# A helical minibinder against a YHS domain-containing protein

The target is a YHS domain-containing protein from Tepidamorphus gemmatus, possibly a single domain of it.

Target: MVKIVSSWGRRSLGAILLTLAMAFAPATAQPVVTDAVTGFAIFGYDPVAYFADGQPREGRDYEADWAGVTWRFANDGNRQAFLEAPTVYAPLFGGYCAVALARGYAAEGDPNFWIIYRNRLVLFHTEANRQLFTTDPDTFLAQAAQTSASIFRH

Starting binder: MSEMKRLIRKVVDFLRDIGMSRKEIGKELLEGLQKYKNDPEKLTKFLEKVVKEKKKEAEEAEKQ

Computed backbone of the complex, before any changes:
């Protein structure tokens, strides 16, 4: 998740030092969509492959832990690229559908329904939601960001 | 549990290798994973049974 947006963390009291002493720089508060069977982030799909190859690719033999979950990659180069800049390659909103979030609820993004917009990976629950997003991407992203902050940052 | 999660991941990788999609794997595994979530011995036997059955099915498909 974007580390420059920490305004919500400031609202929760800087005076709670005893409870936050061990977590001053958490990786992210953003939950990541995971496979219920395996626990892999975004169902084991390689987040870098969308940028490198222009298509979804399932990962297998190359793994890294980030943001509390295990990510898989199609090759070691992609794994290394991710480790150098995970917030660049990780999907917006942890892989939850941007259109669903814009509408006020969380739905898992499907790795096969995707767009790279403004150099960020965005996933969608359905192809219809992916197509709807393209009609007004900036509005959907702004609304999704509001919902994401509200739902995931209590 | 960490060891059980590793077993599940190995089973999933095997099922992918014999041609099953993520949706098909979910259909085969989720009910049993939920049913036996608190009984590792039964869960292991369930996973072994699925692997055995799907391996046999894959071998039979190769004979066509």
């Amino acid at each position: 998740m974007v580390k420059i947006v920490s305004s919500w963390g400031r609202r929760s009291l800087g005076a709670i030092l005893l409870t936050l002493a061990m977590a001053f720089a958490p990786a992210t508060a953003q939950p990541v969509v995971t496979d219920a069977v395996t626990g892999f982030a975004i169902f084991g799909y390689d987040p870098v492959a969308y940028f490198a190859d222009g298509q979804p690719r399932e990962g297998r033999d190359y793994e890294a832990d980030w943001a509390g979950v295990t990510w898989r990659f199609a090759n070691d180069g992609n794994r290394q690229a991710f480790l150098e800049a995970p917030t660049v390659y990780a999907p917006l909103f942890g892989g939850y559908c941007a259109v669903a979030l814009a509408r006020g609820y969380a739905a898992e993004g499907d790795p096969n329904f995707w767009i790279i917009y403004r150099n960020r990976l965005v996933l969608f629950h359905t192809e219809a939601n992916r197509q709807l997003f393209t009609t007004d991407p900036d509005t959907f992203l702004a609304q999704a960001a509001q919902t994401s902050a509200s739902i995931f940052r209590h | 549990m960490s060891e059980m999660k590793r077993l599940i991941r190995k089973v999933v990788d095997f099922l992918r290798d014999i041609g099953m999609s993520r949706k098909e794997i979910g259909k085969e595994l989720l009910e049993g994973l939920q049913k036996y979530k608190n009984d590792p011995e039964k869960l292991t036997k369930f996973l072994e049974k699925v692997v055995k059955e799907k391996k046999k099915e894959a071998e039979e498909a190769e004979k066509q």

All structures here are modelled, and every statement about binding is a prediction drawn from them, not a measurement.

## The charged contacts

Lys5→Gln/Arg22→Pro, made on the starting binder, is predicted to diminish binding sharply and yields no reliable pose. Binder Lys5, in helix 1, only grazes target Thr38, whereas Arg22, in helix 2, packs against target Phe43 and forms a salt bridge with target Asp110. Proline lacks arginine's reach and charge and can strain a helix, making it the likelier cause.

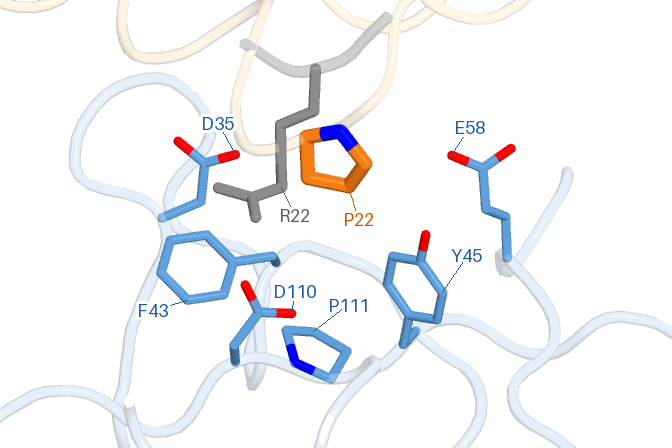
Arg22→Pro near target Phe43 and Asp110, with the old side chain gray, the new one orange and target residues blue. Throughout, dashed lines are the polar contacts of just the one model drawn; only those that persist from model to model count as bonds in the text.

Asp17→Lys/Arg22→Lys brings a large predicted loss, again without a dependable pose. The binder's Asp17, in helix 1, pairs with target Arg60, so lysine there would turn attraction into repulsion. That could mask any effect of the milder swap at 22.

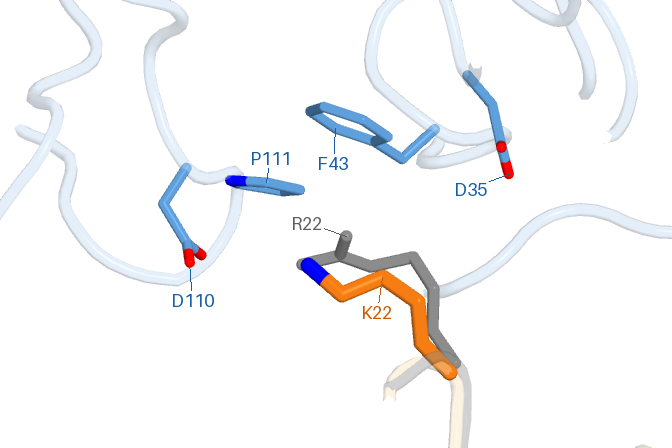
Arg22→Lys laid onto the earlier design's pose, beside target Phe43 and Asp110.

With Asp13→Lys/Leu33→Val, predicted affinity decreases steeply and the binder's placement becomes uncertain. Asp13, in helix 1, bridges target Arg60 and Arg72, a positive patch ill suited to lysine. Valine also shortens the helix 2 side chain that rests on target Val37.

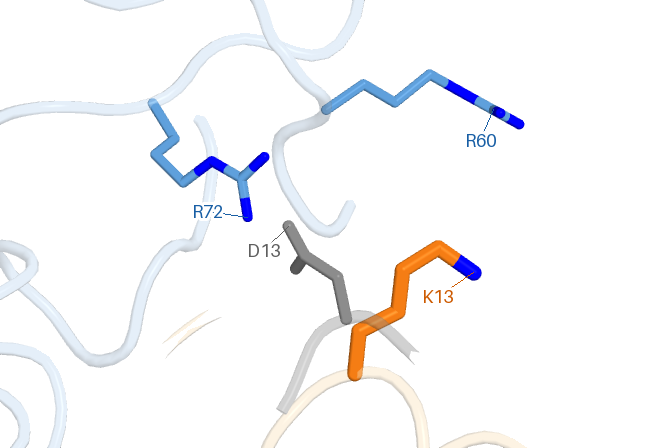
Asp13→Lys beside target Arg60 and Arg72.

## Around the target's Val37–Phe40 loop and Phe43

Arg9→Thr/Leu33→Phe gives a large predicted loss. Arg9, in helix 1, lies against target Thr38 and Phe40 and hydrogen-bonds to the Thr38 backbone. Threonine keeps only the Phe40 contact, suggesting it is too short. Phe33 still meets target Val37, though its bulk may carry a cost.

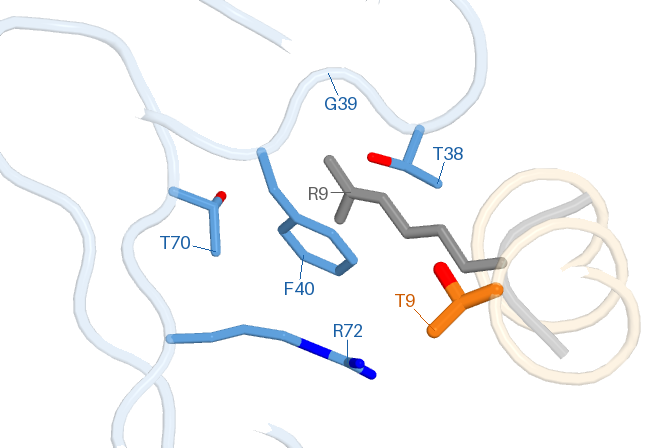
Arg9→Thr near target Thr38, Gly39 and Phe40.

Predicted affinity also decreases heavily for Lys5→Gln/Arg22→Lys, which has no trustworthy pose. Lysine preserves the charge at 22, but its small tip may not reproduce arginine's fit against target Phe43 and Asp110. Gln5 could also contribute.

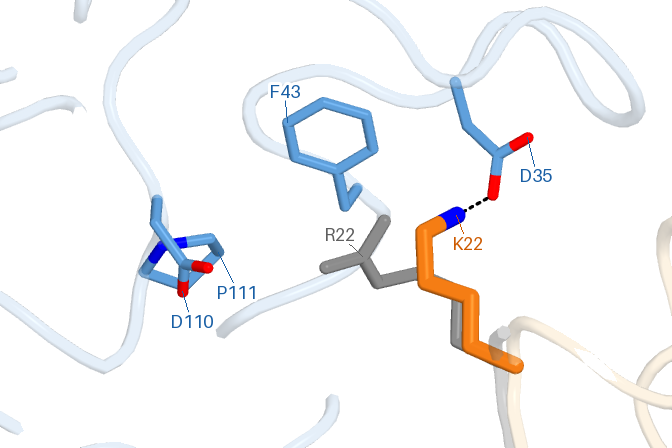
Arg22→Lys beside target Phe43 and Asp110.

Arg9→Ser/Asp17→Trp is predicted to diminish binding greatly. Serine, like threonine, retains target Phe40 but loses Thr38. Trp17 finds no stable partner, and binder Asp13 also lets go of target Arg60 and lies near the like charge of target Asp61.

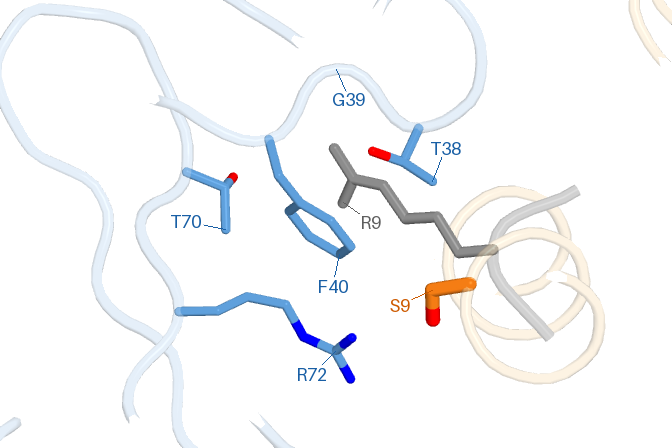
Arg9→Ser near target Thr38 and Phe40.

Arg9→Asp/Leu30→Glu produces a severe predicted loss and no credible pose. Leu30, in helix 2, covers target Ala36 and Val37, nonpolar residues that offer a carboxylate nothing to offset its lost water. Aspartate meanwhile removes the long side chain at 9.

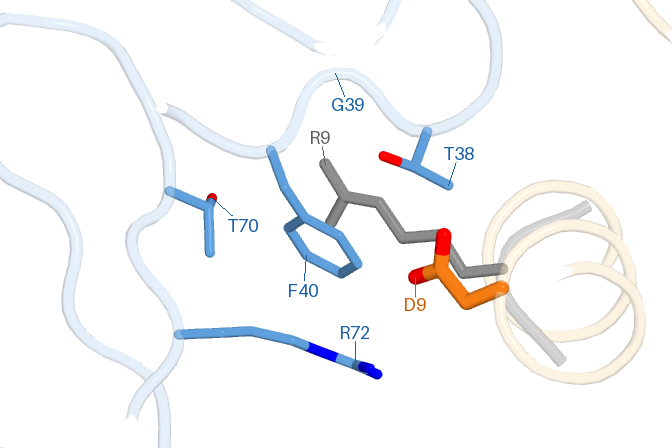
Arg9→Asp near target Thr38, Phe40 and Arg72.

For Lys5→Thr/Arg22→Phe, predicted affinity decreases markedly. Phe22 packs against target Asp35, Phe43 and Tyr45 but cannot pair with Asp110, and Thr5 makes no lasting contact. Binder Ile8 leaves target Val37, while binder Arg9 trades target Thr38 for a salt bridge with target Glu63. The new packing apparently fails to repay a looser hold on the loop.

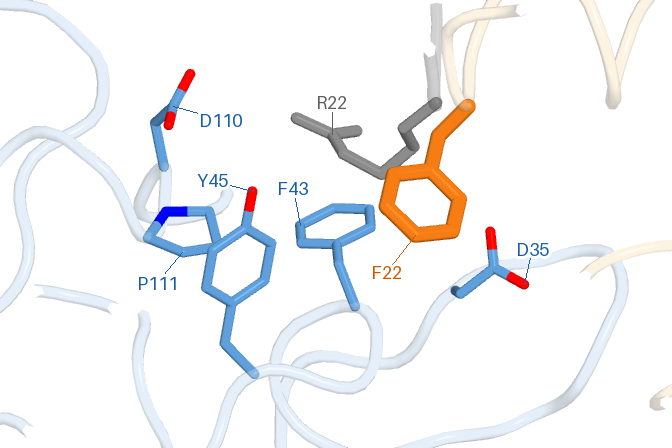
Arg22→Phe among target Asp35, Phe43, Tyr45 and Asp110.

## Helix 1, from the loop to target Glu58 and Arg60

Arg9→Tyr/Arg16→Lys leaves predicted affinity about the same, so the starting binder remains the running best. Tyrosine loses the backbone hydrogen bond but reaches both target Thr38 and Phe40, suggesting that this packing matters more. Lys16 keeps the salt bridge to target Glu58, giving up arginine's packing there, its hydrogen bond to the target Gly59 backbone and its unfavorable closeness to target Arg72. Elsewhere, binder Arg6 pairs with target Glu63, and binder Ile8 loses target Val37.

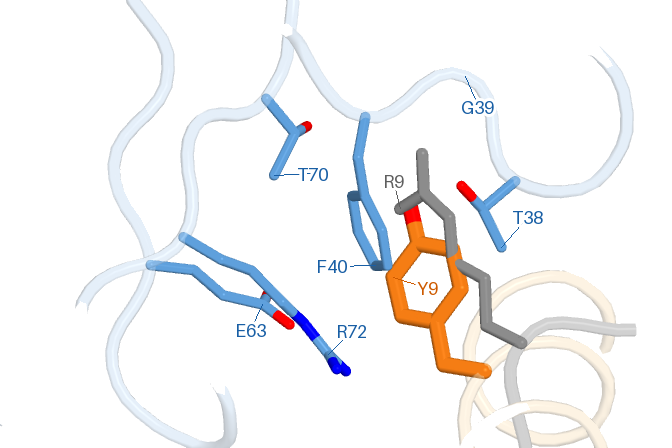
Arg9→Tyr near target Thr38, Phe40 and Glu63.

Val12→His/Asp17→Trp likewise makes little predicted difference and is not kept. Val12 touches target Thr38, and the larger histidine adds target Val37. Trp17 again has no steady partner, and both binder salt bridges to target Arg60 disappear. Either they are dispensable or histidine compensates; the comparison hints that Ser9 drove the loss in the earlier Trp17 variant.

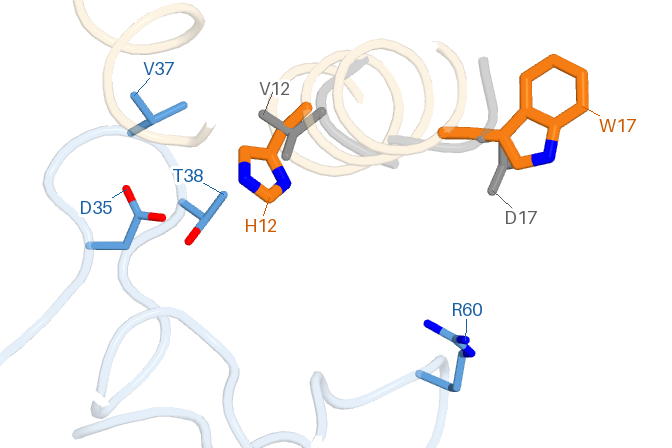
Val12→His/Asp17→Trp with target Val37, Thr38 and Arg60.

Ile8→Phe/Asp13→Thr is predicted to diminish binding drastically, with no well-defined pose. Ile8 sits against target Val37, where a rigid ring may crowd the fit. Threonine at 13 removes the charge facing target Arg60 and Arg72, so either swap could be responsible.

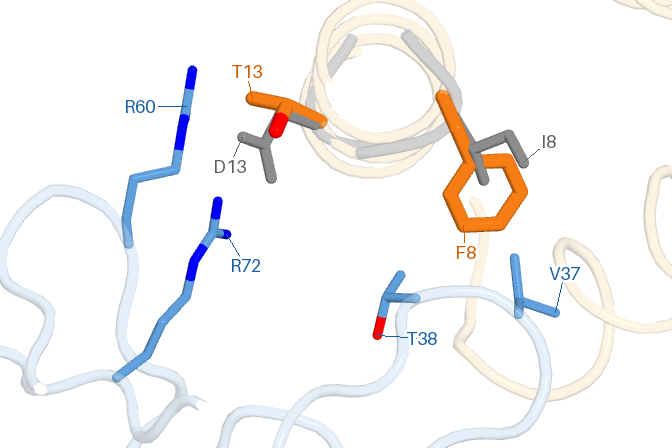
Ile8→Phe/Asp13→Thr laid onto the earlier design's pose, near target Val37, Arg60 and Arg72.

## Target Val37 and Glu58

A large predicted loss follows Arg16→Met/Leu33→Ile. Methionine is long but neutral, and merely brushes target Glu58 where arginine forms a salt bridge. Ile33 still contacts target Val37, while binder Arg9 loses its packing on target Thr38. The missing charge is a plausible cause, since Lys16 retains it and was tolerated.

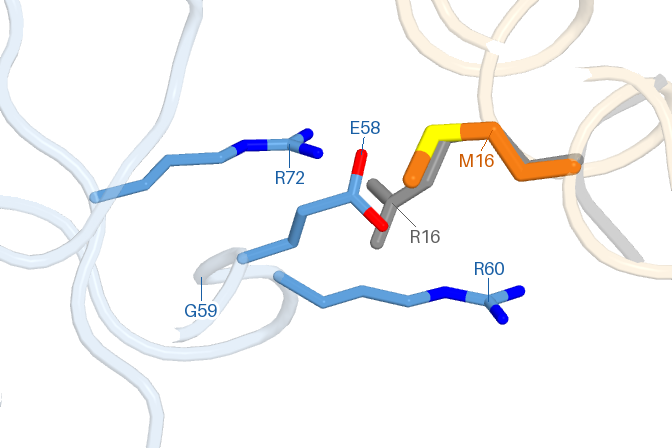
Arg16→Met near target Glu58, Gly59 and Arg72.

Leu33→Ile/Glu62→Ala is predicted to boost binding and becomes the running best, so both swaps carry forward. Ile33 touches target Val37 only lightly, less than leucine does, and position 62, in helix 3, has no stable target contact before or after. The contacts do not explain the gain. They leave Met16 the main suspect in the previous variant, which shares Ile33.

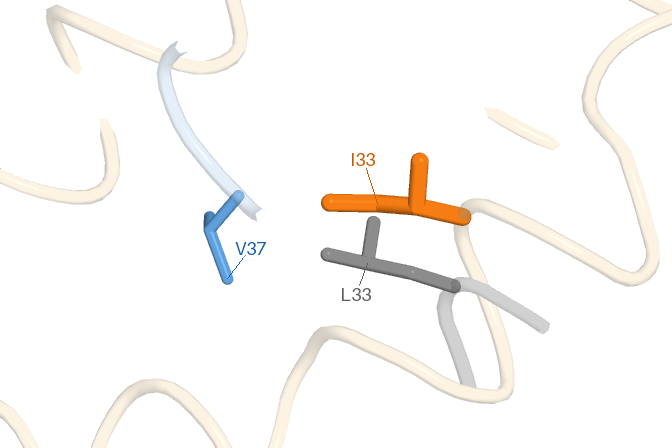
Leu33→Ile beside target Val37.

With Arg16→Lys/Gly26→Lys, predicted affinity increases over that design, and this variant becomes the running best. Lys16 holds the salt bridge to target Glu58 without arginine's closeness to target Arg72. Gly26, in helix 2, scarcely reaches target Val37, whereas lysine packs against it, presumably through its hydrocarbon stem. Lysine also favors a helix more than glycine does. These are plausible benefits, but neither swap is tested alone.

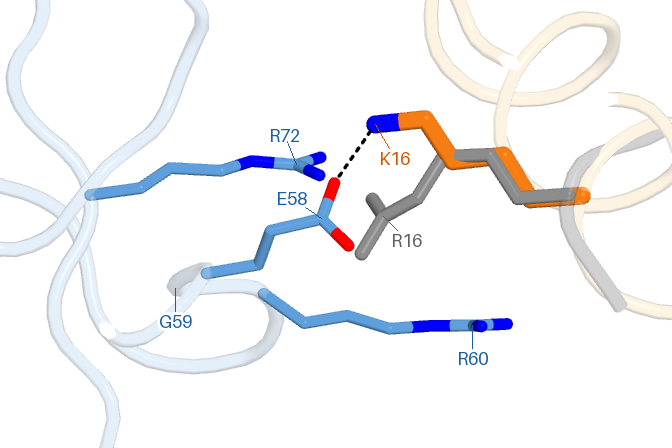
Arg16→Lys near target Glu58, Arg60 and Arg72.

## Packing against the loop and target Phe43

Against this new running best, Val12→Gln/Arg22→Val gives a large predicted loss and no reliable pose. Arg22 now packs against target Phe43 without the Asp110 salt bridge, and short, branched valine probably cannot reach as far. Glutamine also puts a flexible polar group where Val12 meets target Thr38.

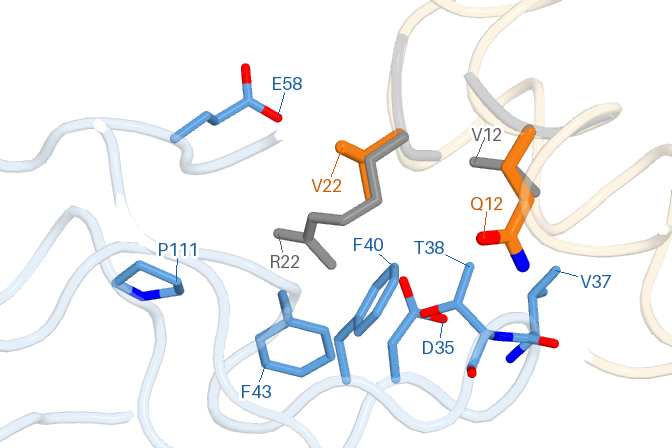
Val12→Gln/Arg22→Val laid onto the earlier design's pose, near target Thr38 and Phe43.

Ile8→Phe/Arg9→Phe decreases predicted affinity sharply, leaving the pose unresolved. The swaps alter binder contacts with target Val37, Thr38 and Phe40 and remove a backbone hydrogen bond. Since tyrosine was tolerated at 9 and both Phe8 variants fare poorly, crowding at 8 is a reasonable inference.

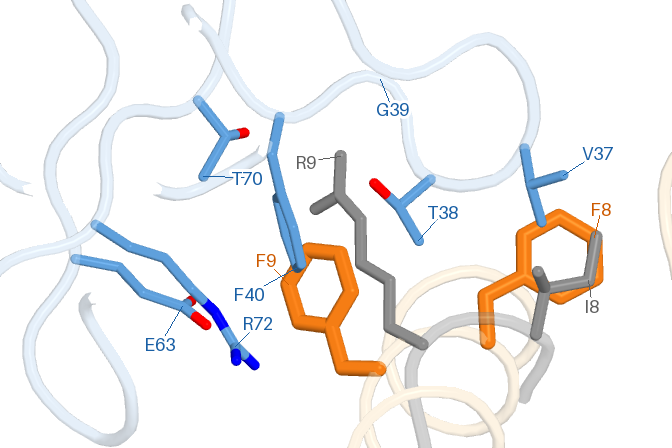
Ile8→Phe/Arg9→Phe near target Val37, Thr38 and Phe40.

Lys5→Glu/Leu30→Lys is predicted to diminish binding strongly, with no convincing placement. Lys5 only skims target Val37, Thr38 and Gly39, whereas Leu30 packs against target Ala36 and Val37. Both charges tried at 30 accompany large predicted losses, consistent with a site that needs a nonpolar side chain.

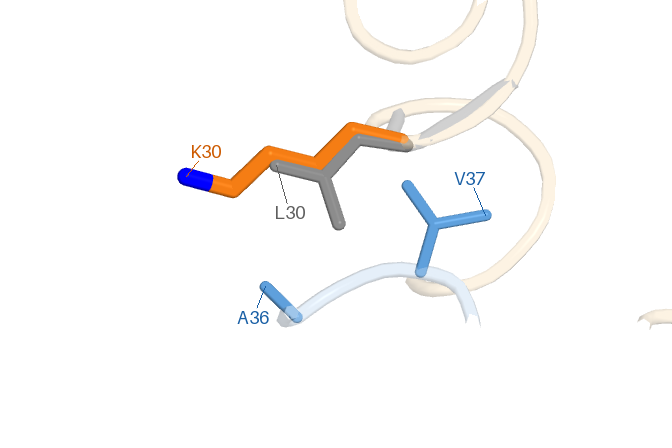
Leu30→Lys laid onto the earlier design's pose, beside target Ala36 and Val37.

Asp13→Tyr/Arg22→Asn also brings a steep predicted loss and no dependable pose. Asp13 here packs against target Arg60 and pairs with target Arg72, a salt bridge tyrosine cannot make. Asparagine is probably too short to replace arginine against target Phe43.

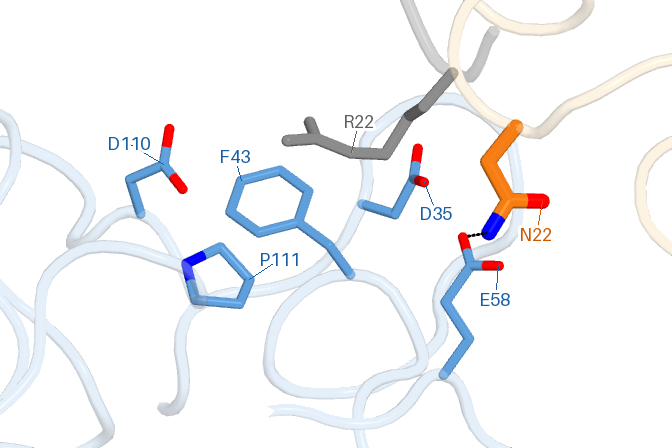
Arg22→Asn near target Phe43 and Asp110.

## The whole interface

The best design overall carries Arg16→Lys/Gly26→Lys/Leu33→Ile/Glu62→Ala. It shows a large predicted gain over the start, with a confidently modelled interface.

Final binder: MSEMKRLIRKVVDFLKDIGMSRKEIKKELLEGIQKYKNDPEKLTKFLEKVVKEKKKEAEEAAKQ

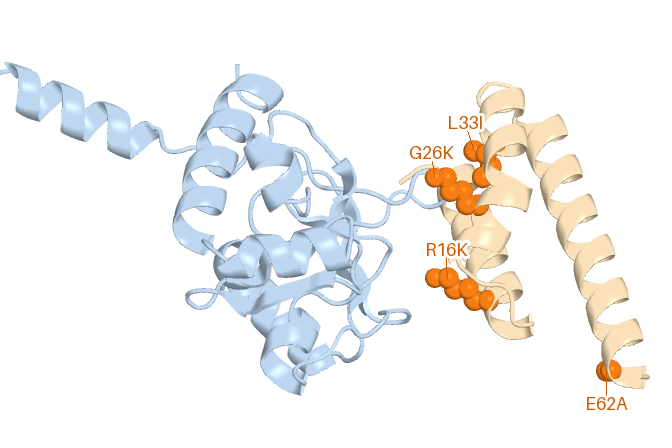
The final complex, with the target pale blue, the binder pale orange and side chains that differ from the start as orange spheres.

The predictions favor a binder that surrounds target Val37 with hydrocarbon: Ile8, Leu29, Leu30 and the stem of Lys26. Target Thr38 is met by binder Val12, where histidine appears tolerated, and by a large side chain at 9, arginine or tyrosine, that also reaches target Phe40.

Around this center, they favor Asp13 facing target Arg72, a positive residue at 16 facing target Glu58, and Arg22 against target Phe43. The salt bridge from Asp17 to target Arg60 seems more negotiable.

They disfavor short side chains at 9, charge at 30, phenylalanine at 8, lysine at 17, loss of charge at 13 or 16, and every replacement tried at 22. Because all swaps come in pairs, these preferences remain inferences about each position.